User: An exposed phenylalanine sits among the strands of my site on Exosporium protein C, from Bacillales. How does my nanobody engage it?

Target: MARFTTGPIFNPAVAGVRNTQTLTVLIDNQNASQSSSVLIEGYFLNGTRTLYVQELVQLAPNQVVRRNYFAAFEGYEFVFNTSGPAADNIEISAWGKNAAGELVTAHRVVAEELVEDELLSL

Starting nanobody: DVQLVESGGGLVQPGGSLRLSCAASGRISDDYQMGWFRQAPGKEREFIGAIRLGSGYTYYALSEKGRFTISRDNSKNTLYLQMNSLRPEDTAVYYCAAERFQGDFDSAGFDYWGQGTLVTVSS

The predicted pose of the binder on its target:
Amino acid sequence: MARFTTGPIFNPAVAGVRNTQTLTVLIDNQNASQSSSVLIEGYFLNGTRTLYVQELVQLAPNQVVRRNYFAAFEGYEFVFNTSGPAADNIEISAWGKNAAGELVTAHRVVAEELVEDELLSL
Amino acid sequence: DVQLVESGGGLVQPGGSLRLSCAASGRISDDYQMGWFRQAPGKEREFIGAIRLGSGYTYYALSEKGRFTISRDNSKNTLYLQMNSLRPEDTAVYYCAAERFQGDFDSAGFDYWGQGTLVTVSS
Repeated sequence: MARFTTGPIFNPAVAGVRNTQTLTVLIDNQNASQSSSVLIEGYFLNGTRTLYVQELVQLAPNQVVRRNYFAAFEGYEFVFNTSGPAADNIEISAWGKNAAGELVTAHRVVAEELVEDELLSL
Repeated sequence: DVQLVESGGGLVQPGGSLRLSCAASGRISDDYQMGWFRQAPGKEREFIGAIRLGSGYTYYALSEKGRFTISRDNSKNTLYLQMNSLRPEDTAVYYCAAERFQGDFDSAGFDYWGQGTLVTVSS
């Protein structure tokens, strides 16, 4: 069971347009025989930190799941809580996409960049 | 290939309620999510919330806790926005939107939009 965070992601409007419109979360259960779950917690940031996503996702063996969330806020932070027998085999990445569906490279967070967050276990 | 038609907008007094409907047709399925947005004149389009058609999971970005509720009628492919305790600041064109969230890597976010329905909150 572990908790990972993107940390706060800055997404300012430039000429009235925010580069990231949608955040795509990609979750991969690499365990061939066991299931696990991921609790996805999404916050928007606008001077305060407001929870707006709290979705529990079940992953069967070898399953890959994709979830899109509206993310055109000034800032956002996503937190992933893995649990269950395959939790150590869950790999997660988050991808900012613009209005044309193109990846926003600055807002990519791959598995190696997710920070394990043991200090916020409430 | 997805068509969305909003209805239920109109004039309402402050403190009143309205229920907006969005009729979805075409190739809509359980791997879609649908959402509500609004746009007042001269303002940025504001995301209200979305619901996943398969699971019913719903999430909201609008900070006015408890006033707006998204729901659906599974038998009719209709999305609802229940708006309570309406204020003049809620005056806007309200839009229904849809996107595929599972099984399509090329989705650009909310790809399908209705024409909008006007809500005016005024005494």

Model: Every structure and binding outcome here is computed, with nothing measured. Numbering runs sequentially along each chain, without an antibody scheme. That phenylalanine, target Phe70, lies against the binder's framework residues Phe37 and Phe47. CDR2 meets the target strands carrying Tyr52 to Glu55 and Asn68 to Phe70, while CDR3 reaches target Arg66, Arg67, Lys97 and Ala100.

User: Binder Tyr57, in CDR2, rests on target Gln54 and Glu55 and hydrogen-bonds to the Gln54 backbone. Can I order Y57S without worrying about losing binding?

Model: No, predicted binding drops sharply, and no reliable pose emerges. Serine keeps a hydroxyl but is probably too short to reach the strand or cover it.

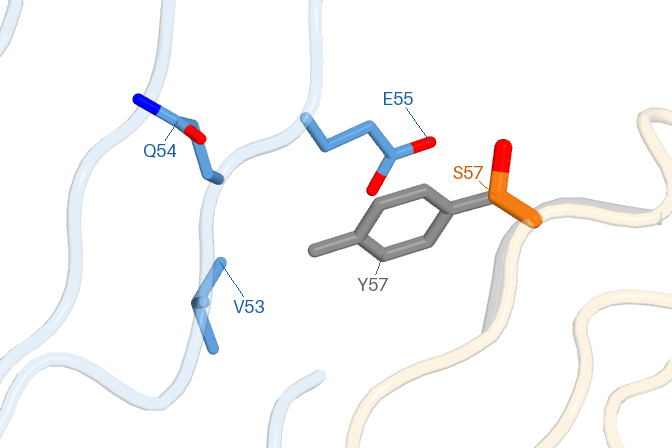
Y57S is overlaid on the parent pose, with the old side chain gray, the new one orange, and target Val53, Gln54 and Glu55 blue. The close-ups each come from a single predicted structure, whose polar contacts are dashed; the text counts only contacts that most of the models share.

User: Estimate whether Y57K, beside that same target Glu55, improves, impairs or maintains binding.

Model: It is predicted to impair binding severely, leaving the nanobody's placement uncertain. A possible charge pair apparently cannot replace a broad, rigid ring.

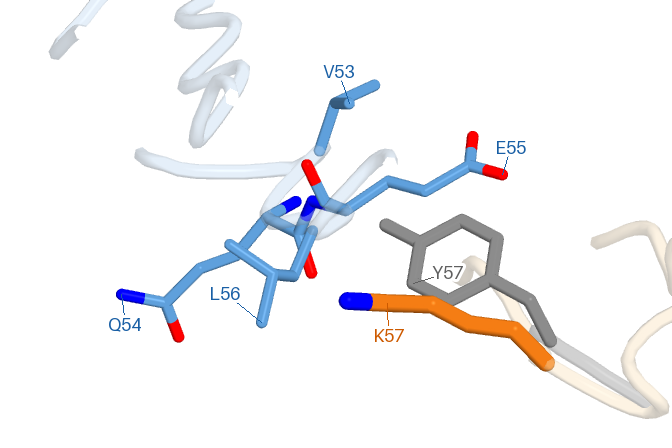
Y57K is overlaid on the parent pose beside target Val53 to Leu56.

User: Binder Tyr59 contacts target Tyr52, Val53 and Tyr69 and bonds to the Phe70 backbone, while binder Ala108 touches target Ala100. Does Y59N+A108Y enhance binding?

Model: No, it greatly reduces predicted binding, with no dependable complex. Lost aromatic packing in CDR2 or added bulk in CDR3 could each be responsible.

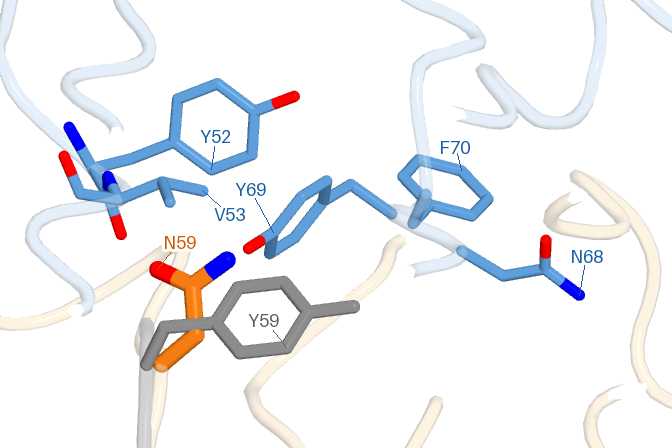
Y59N is overlaid on the parent pose near target Tyr52, Val53, Tyr69 and Phe70.

User: Binder Gln102, in CDR3, hydrogen-bonds to target Arg67. Can I order Q102S without losing binding?

Model: Yes, binding is expected to improve, and this candidate becomes the parent sequence. Ser102 only grazes target Arg66. Binder Phe101 shifts from target Arg67 to Asn68, and binder Arg52 loses its packing against target Glu55 and its bond to the Asn68 backbone. These contacts do not readily explain the gain.

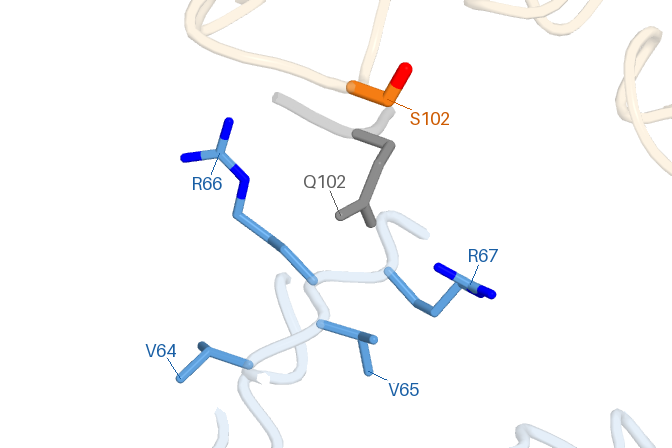
Q102S is shown beside target Val64 to Arg67.

User: Estimate what Y57I does in this parent sequence, replacing the ring over target Gln54 and Glu55.

Model: It likely impairs binding badly, and the prediction settles on no clear pose. Hydrophobicity alone seems insufficient, since isoleucine lacks both the flat face and the hydroxyl.

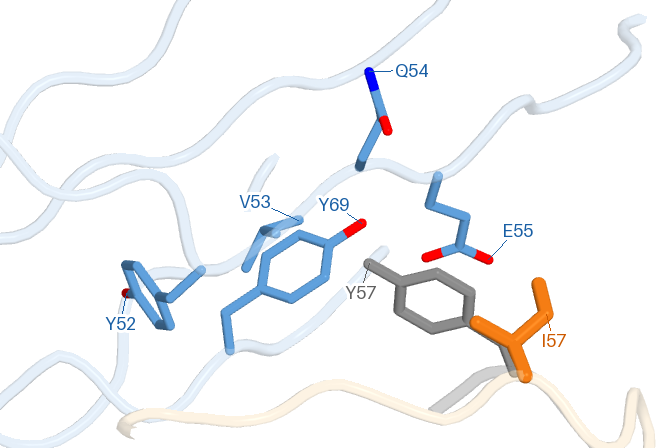
Y57I is overlaid on the parent pose near target Tyr52 to Glu55 and Tyr69.

User: Binder Phe101, in CDR3, now leans on target Asn68. Does F101L enhance binding?

Model: Yes, it enhances predicted binding and joins Q102S in the parent sequence. Leu101 keeps the Asn68 contact, and its backbone gains a hydrogen bond to target Arg66. The smaller side chain may let the loop settle closer to the strand.

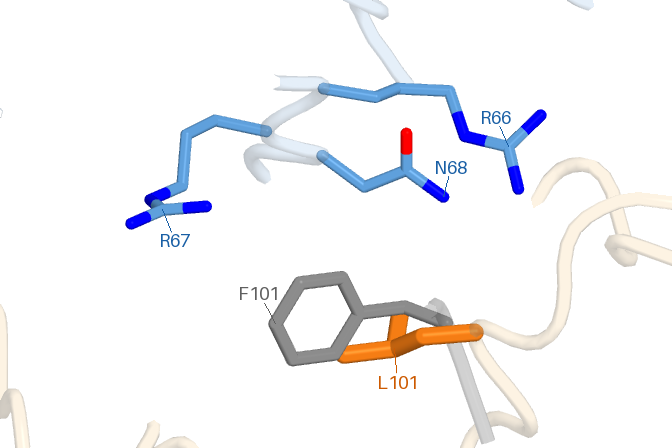
F101L is shown with target Arg66, Arg67 and Asn68.

User: Binder Gln33, in CDR1, only brushes target Asn68 at this point. Can I safely order Q33Y?

Model: No, computed binding falls steeply, with no trustworthy pose. A light contact need not mean spare room, and the ring may crowd the target strand.

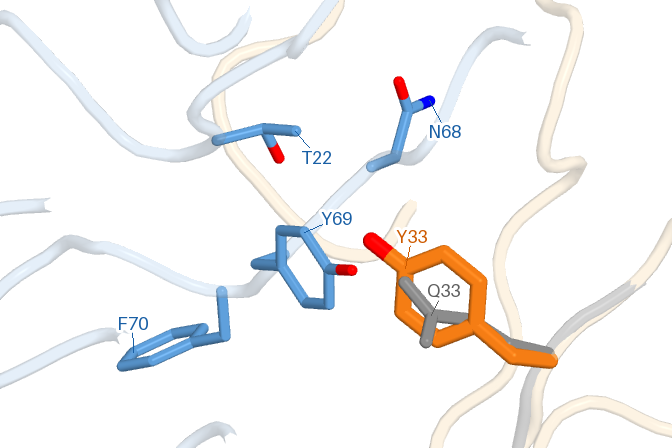
Q33Y is overlaid on the parent pose near target Thr22, Asn68, Tyr69 and Phe70.

User: Binder Arg52 forms a salt bridge with target Glu55 but lies near target Arg67. Binder Ala108 now touches target Lys97, Asn98, Ala99 and Gly101, with its backbone bonded to target Thr22. Estimate the effect of R52Q+A108G.

Model: The pair is predicted to improve binding, and both mutations enter the parent sequence. Gln52 hydrogen-bonds to the target Asn68 backbone, and Gly108 adds a backbone-to-backbone bond with target Thr22. Binder Tyr57 gains contact with target Val53 and Tyr69, and binder Tyr59 with target Phe70, although binder Glu99 loses a bond to target Asn68. Relief of charge repulsion may outweigh the lost salt bridge, or removing the methyl may let CDR3 approach more closely. Neither mutation can be credited alone.

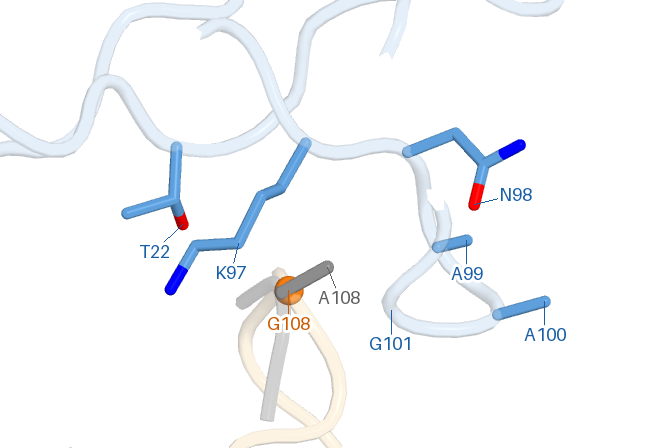
A108G is shown with target Thr22 and Lys97 to Gly101.

User: With binder Gln52 bonded to the target Asn68 backbone, does Q52H enhance binding?

Model: Yes, modelled binding improves, so His52 is carried forward. It keeps that bond and also lies against target Tyr69. The compact ring probably supplies hydrogen bonding and packing together, without arginine's persistent positive charge.

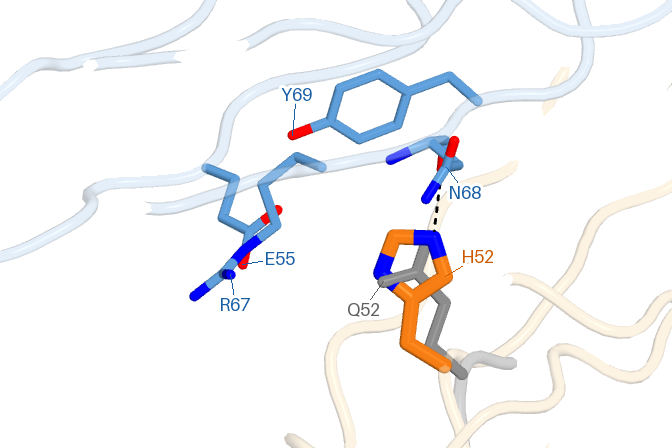
Q52H is shown with target Glu55, Arg67, Asn68 and Tyr69.

User: Binder Tyr57 now spans target Val53, Gln54, Glu55 and Tyr69, still bonding to the Gln54 backbone. Can I order Y57I in this background without losing binding?

Model: No, expect a large drop, again without a credible pose. The gains elsewhere do not appear to make this tyrosine dispensable.

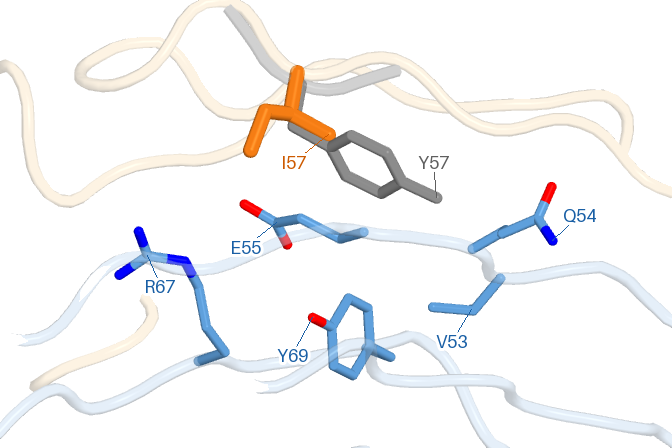
Y57I is overlaid on the parent pose near target Val53 to Glu55, Arg67 and Tyr69.

User: Estimate the effect of Y57H+G108W, which changes that tyrosine and the binder glycine bonded to target Thr22.

Model: It is predicted to impair binding heavily. His57 touches only target Glu55, and Trp108 trades the Thr22 bonds for contact with target Lys97 and Gly101. Binder Glu99 switches its hydrogen bond from target Thr22 to Asn68, and binder Gln33 bonds to the Asn68 backbone. Both reduced CDR2 coverage and a displaced CDR3 may contribute.

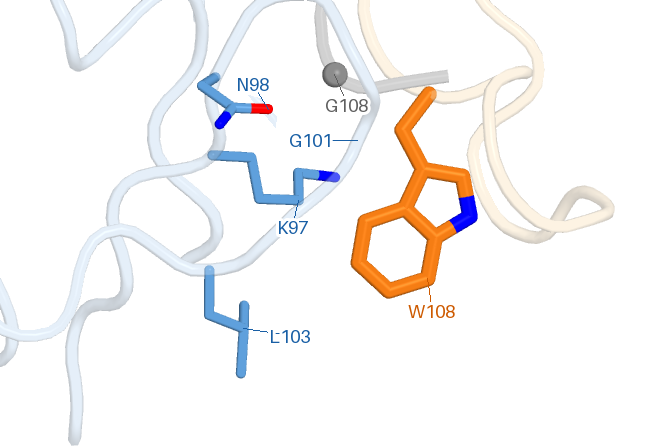
G108W is shown with target Lys97, Asn98, Gly101 and Leu103.

User: Binder Tyr57 and Tyr59 both cover target Val53 and Tyr69 and bond to the target backbone. Does Y57K+Y59V enhance binding?

Model: No, predicted binding is far weaker, and the complex is poorly defined. Losing both rings probably strips away much of CDR2's grip, but Y57K was already damaging alone, so valine's share is unknown.

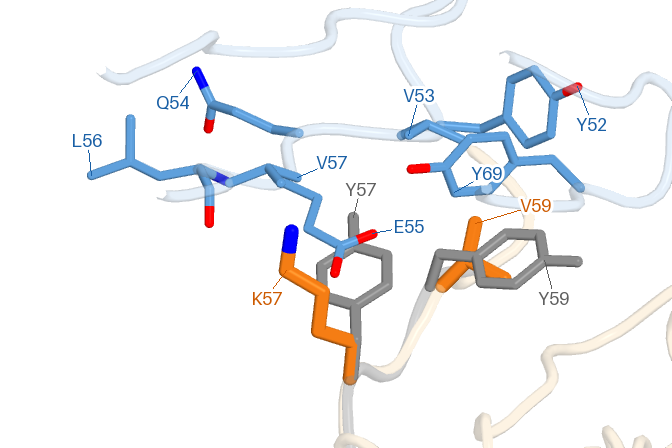
Y57K+Y59V is overlaid on the parent pose near target Tyr52 to Val57 and Tyr69.

User: Binder Phe110, in CDR3, sits against target Phe70. Can I order F110R without worry?

Model: No, binding is expected to fall greatly, and no convincing pose remains. Arginine would put a charge into the aromatic cluster around Phe70, where shedding its water is probably costly.

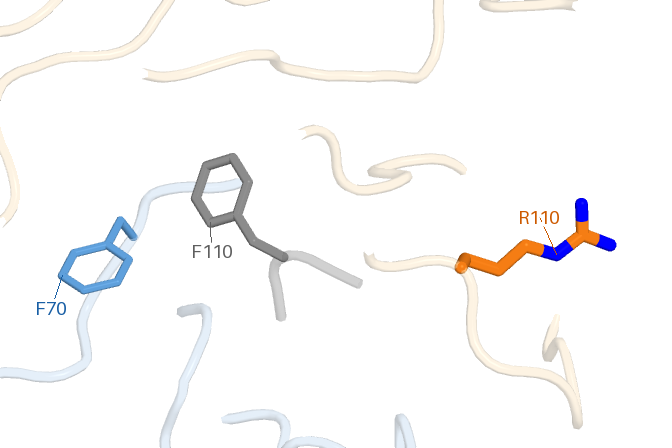
F110R is overlaid on the parent pose beside target Phe70.

User: Binder Ser55, in CDR2, makes slight contact with target Glu55. Estimate whether S55D improves, impairs or maintains binding.

Model: It is predicted to maintain binding, and the parent sequence stays unchanged. Asp55 forms a salt bridge with target Arg67, which also gains a hydrogen bond with binder His52. However, the new carboxylate lies near target Glu55, so attraction and repulsion may cancel.

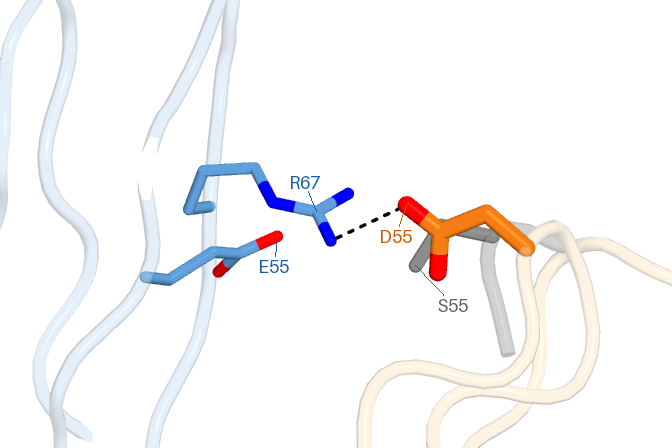
S55D is shown with target Glu55 and Arg67.

User: Binder Leu101 rests against target Asn68. Does L101W enhance binding?

Model: No, it strongly reduces computed binding and leaves the docking uncertain. Leucine outperformed phenylalanine here and tryptophan is larger still, which suggests limited space.

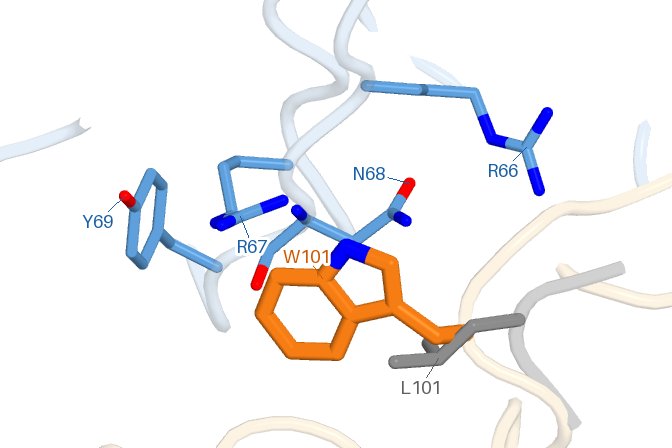
L101W is overlaid on the parent pose near target Arg66 to Tyr69.

User: Binder Gly108 pairs its backbone with target Thr22. Can I order G108N without losing binding?

Model: No, predicted binding drops a long way, with no reliable placement. Asparagine may crowd the nearby target loop or disfavor a backbone shape that glycine adopts easily. That fits the poor results of the paired mutations placing tyrosine or tryptophan here.

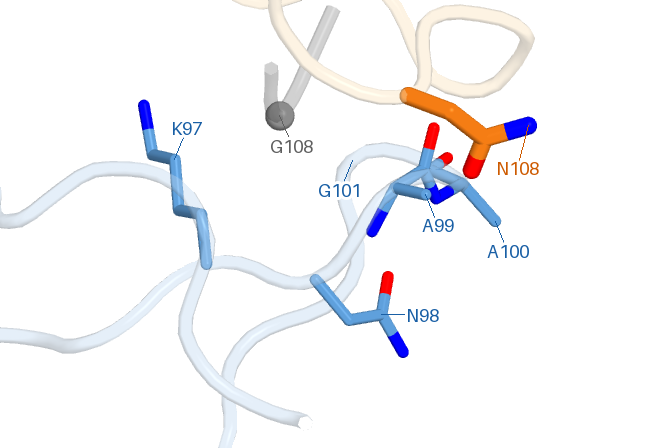
G108N is overlaid on the parent pose beside target Lys97 to Gly101.

User: Binder Asp106, in CDR3, skims target Ala100 and Gly101. Estimate the effect of D106Y.

Model: Binding is expected to hold steady, and the mutation is not kept. Tyr106 makes only glancing contact with target Arg66, Lys97 and Gly101, so neither side chain seems to contribute much.

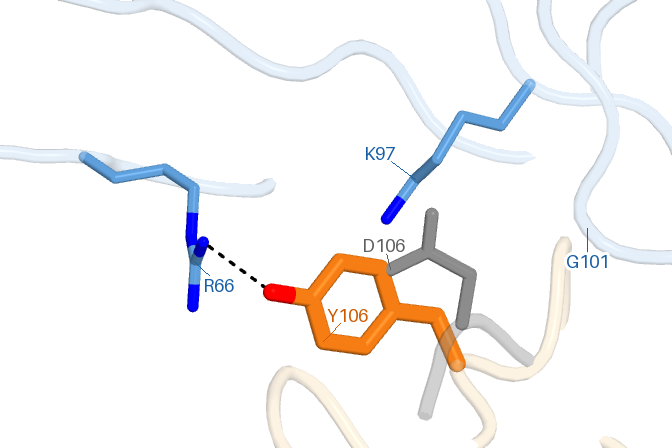
D106Y is shown with target Arg66, Lys97 and Gly101.

User: Which candidate ranks highest overall, and what does this target want from a binder?

Model: The best carries R52H+F101L+Q102S+A108G relative to the start, with far better predicted binding and a confidently modelled interface.

Its sequence is: DVQLVESGGGLVQPGGSLRLSCAASGRISDDYQMGWFRQAPGKEREFIGAIHLGSGYTYYALSEKGRFTISRDNSKNTLYLQMNSLRPEDTAVYYCAAERLSGDFDSGGFDYWGQGTLVTVSS

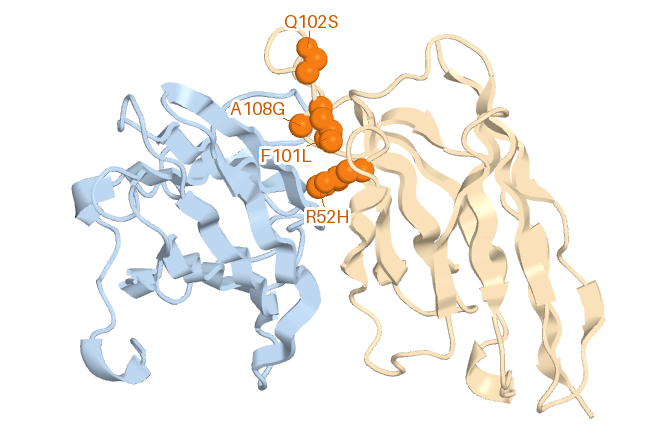
The whole complex shows the target in pale blue and the binder in pale orange, with side chains that differ from the start as orange spheres.

The predictions favor aromatic side chains that cover the target's strands while hydrogen-bonding to their backbone. Binder Tyr57, bonded to target Gln54, is the clearest case. Binder Tyr59 plays a similar part at target Phe70, although it was only changed alongside other mutations. Binder His52 combines a bond to target Asn68 with packing against Tyr69, while binder Phe37, Phe47 and Phe110 give target Phe70 nonpolar surroundings.

In the binder's CDR3, they favor modest size at three positions: leucine at 101, serine at 102, and glycine at 108, whose backbone pairs with target Thr22. Binder positions 55 and 106 each tolerate the one substitution tried, without gain. The predictions disfavor replacing binder Tyr57, putting arginine at 110, or adding bulk at 33, 101 or 108.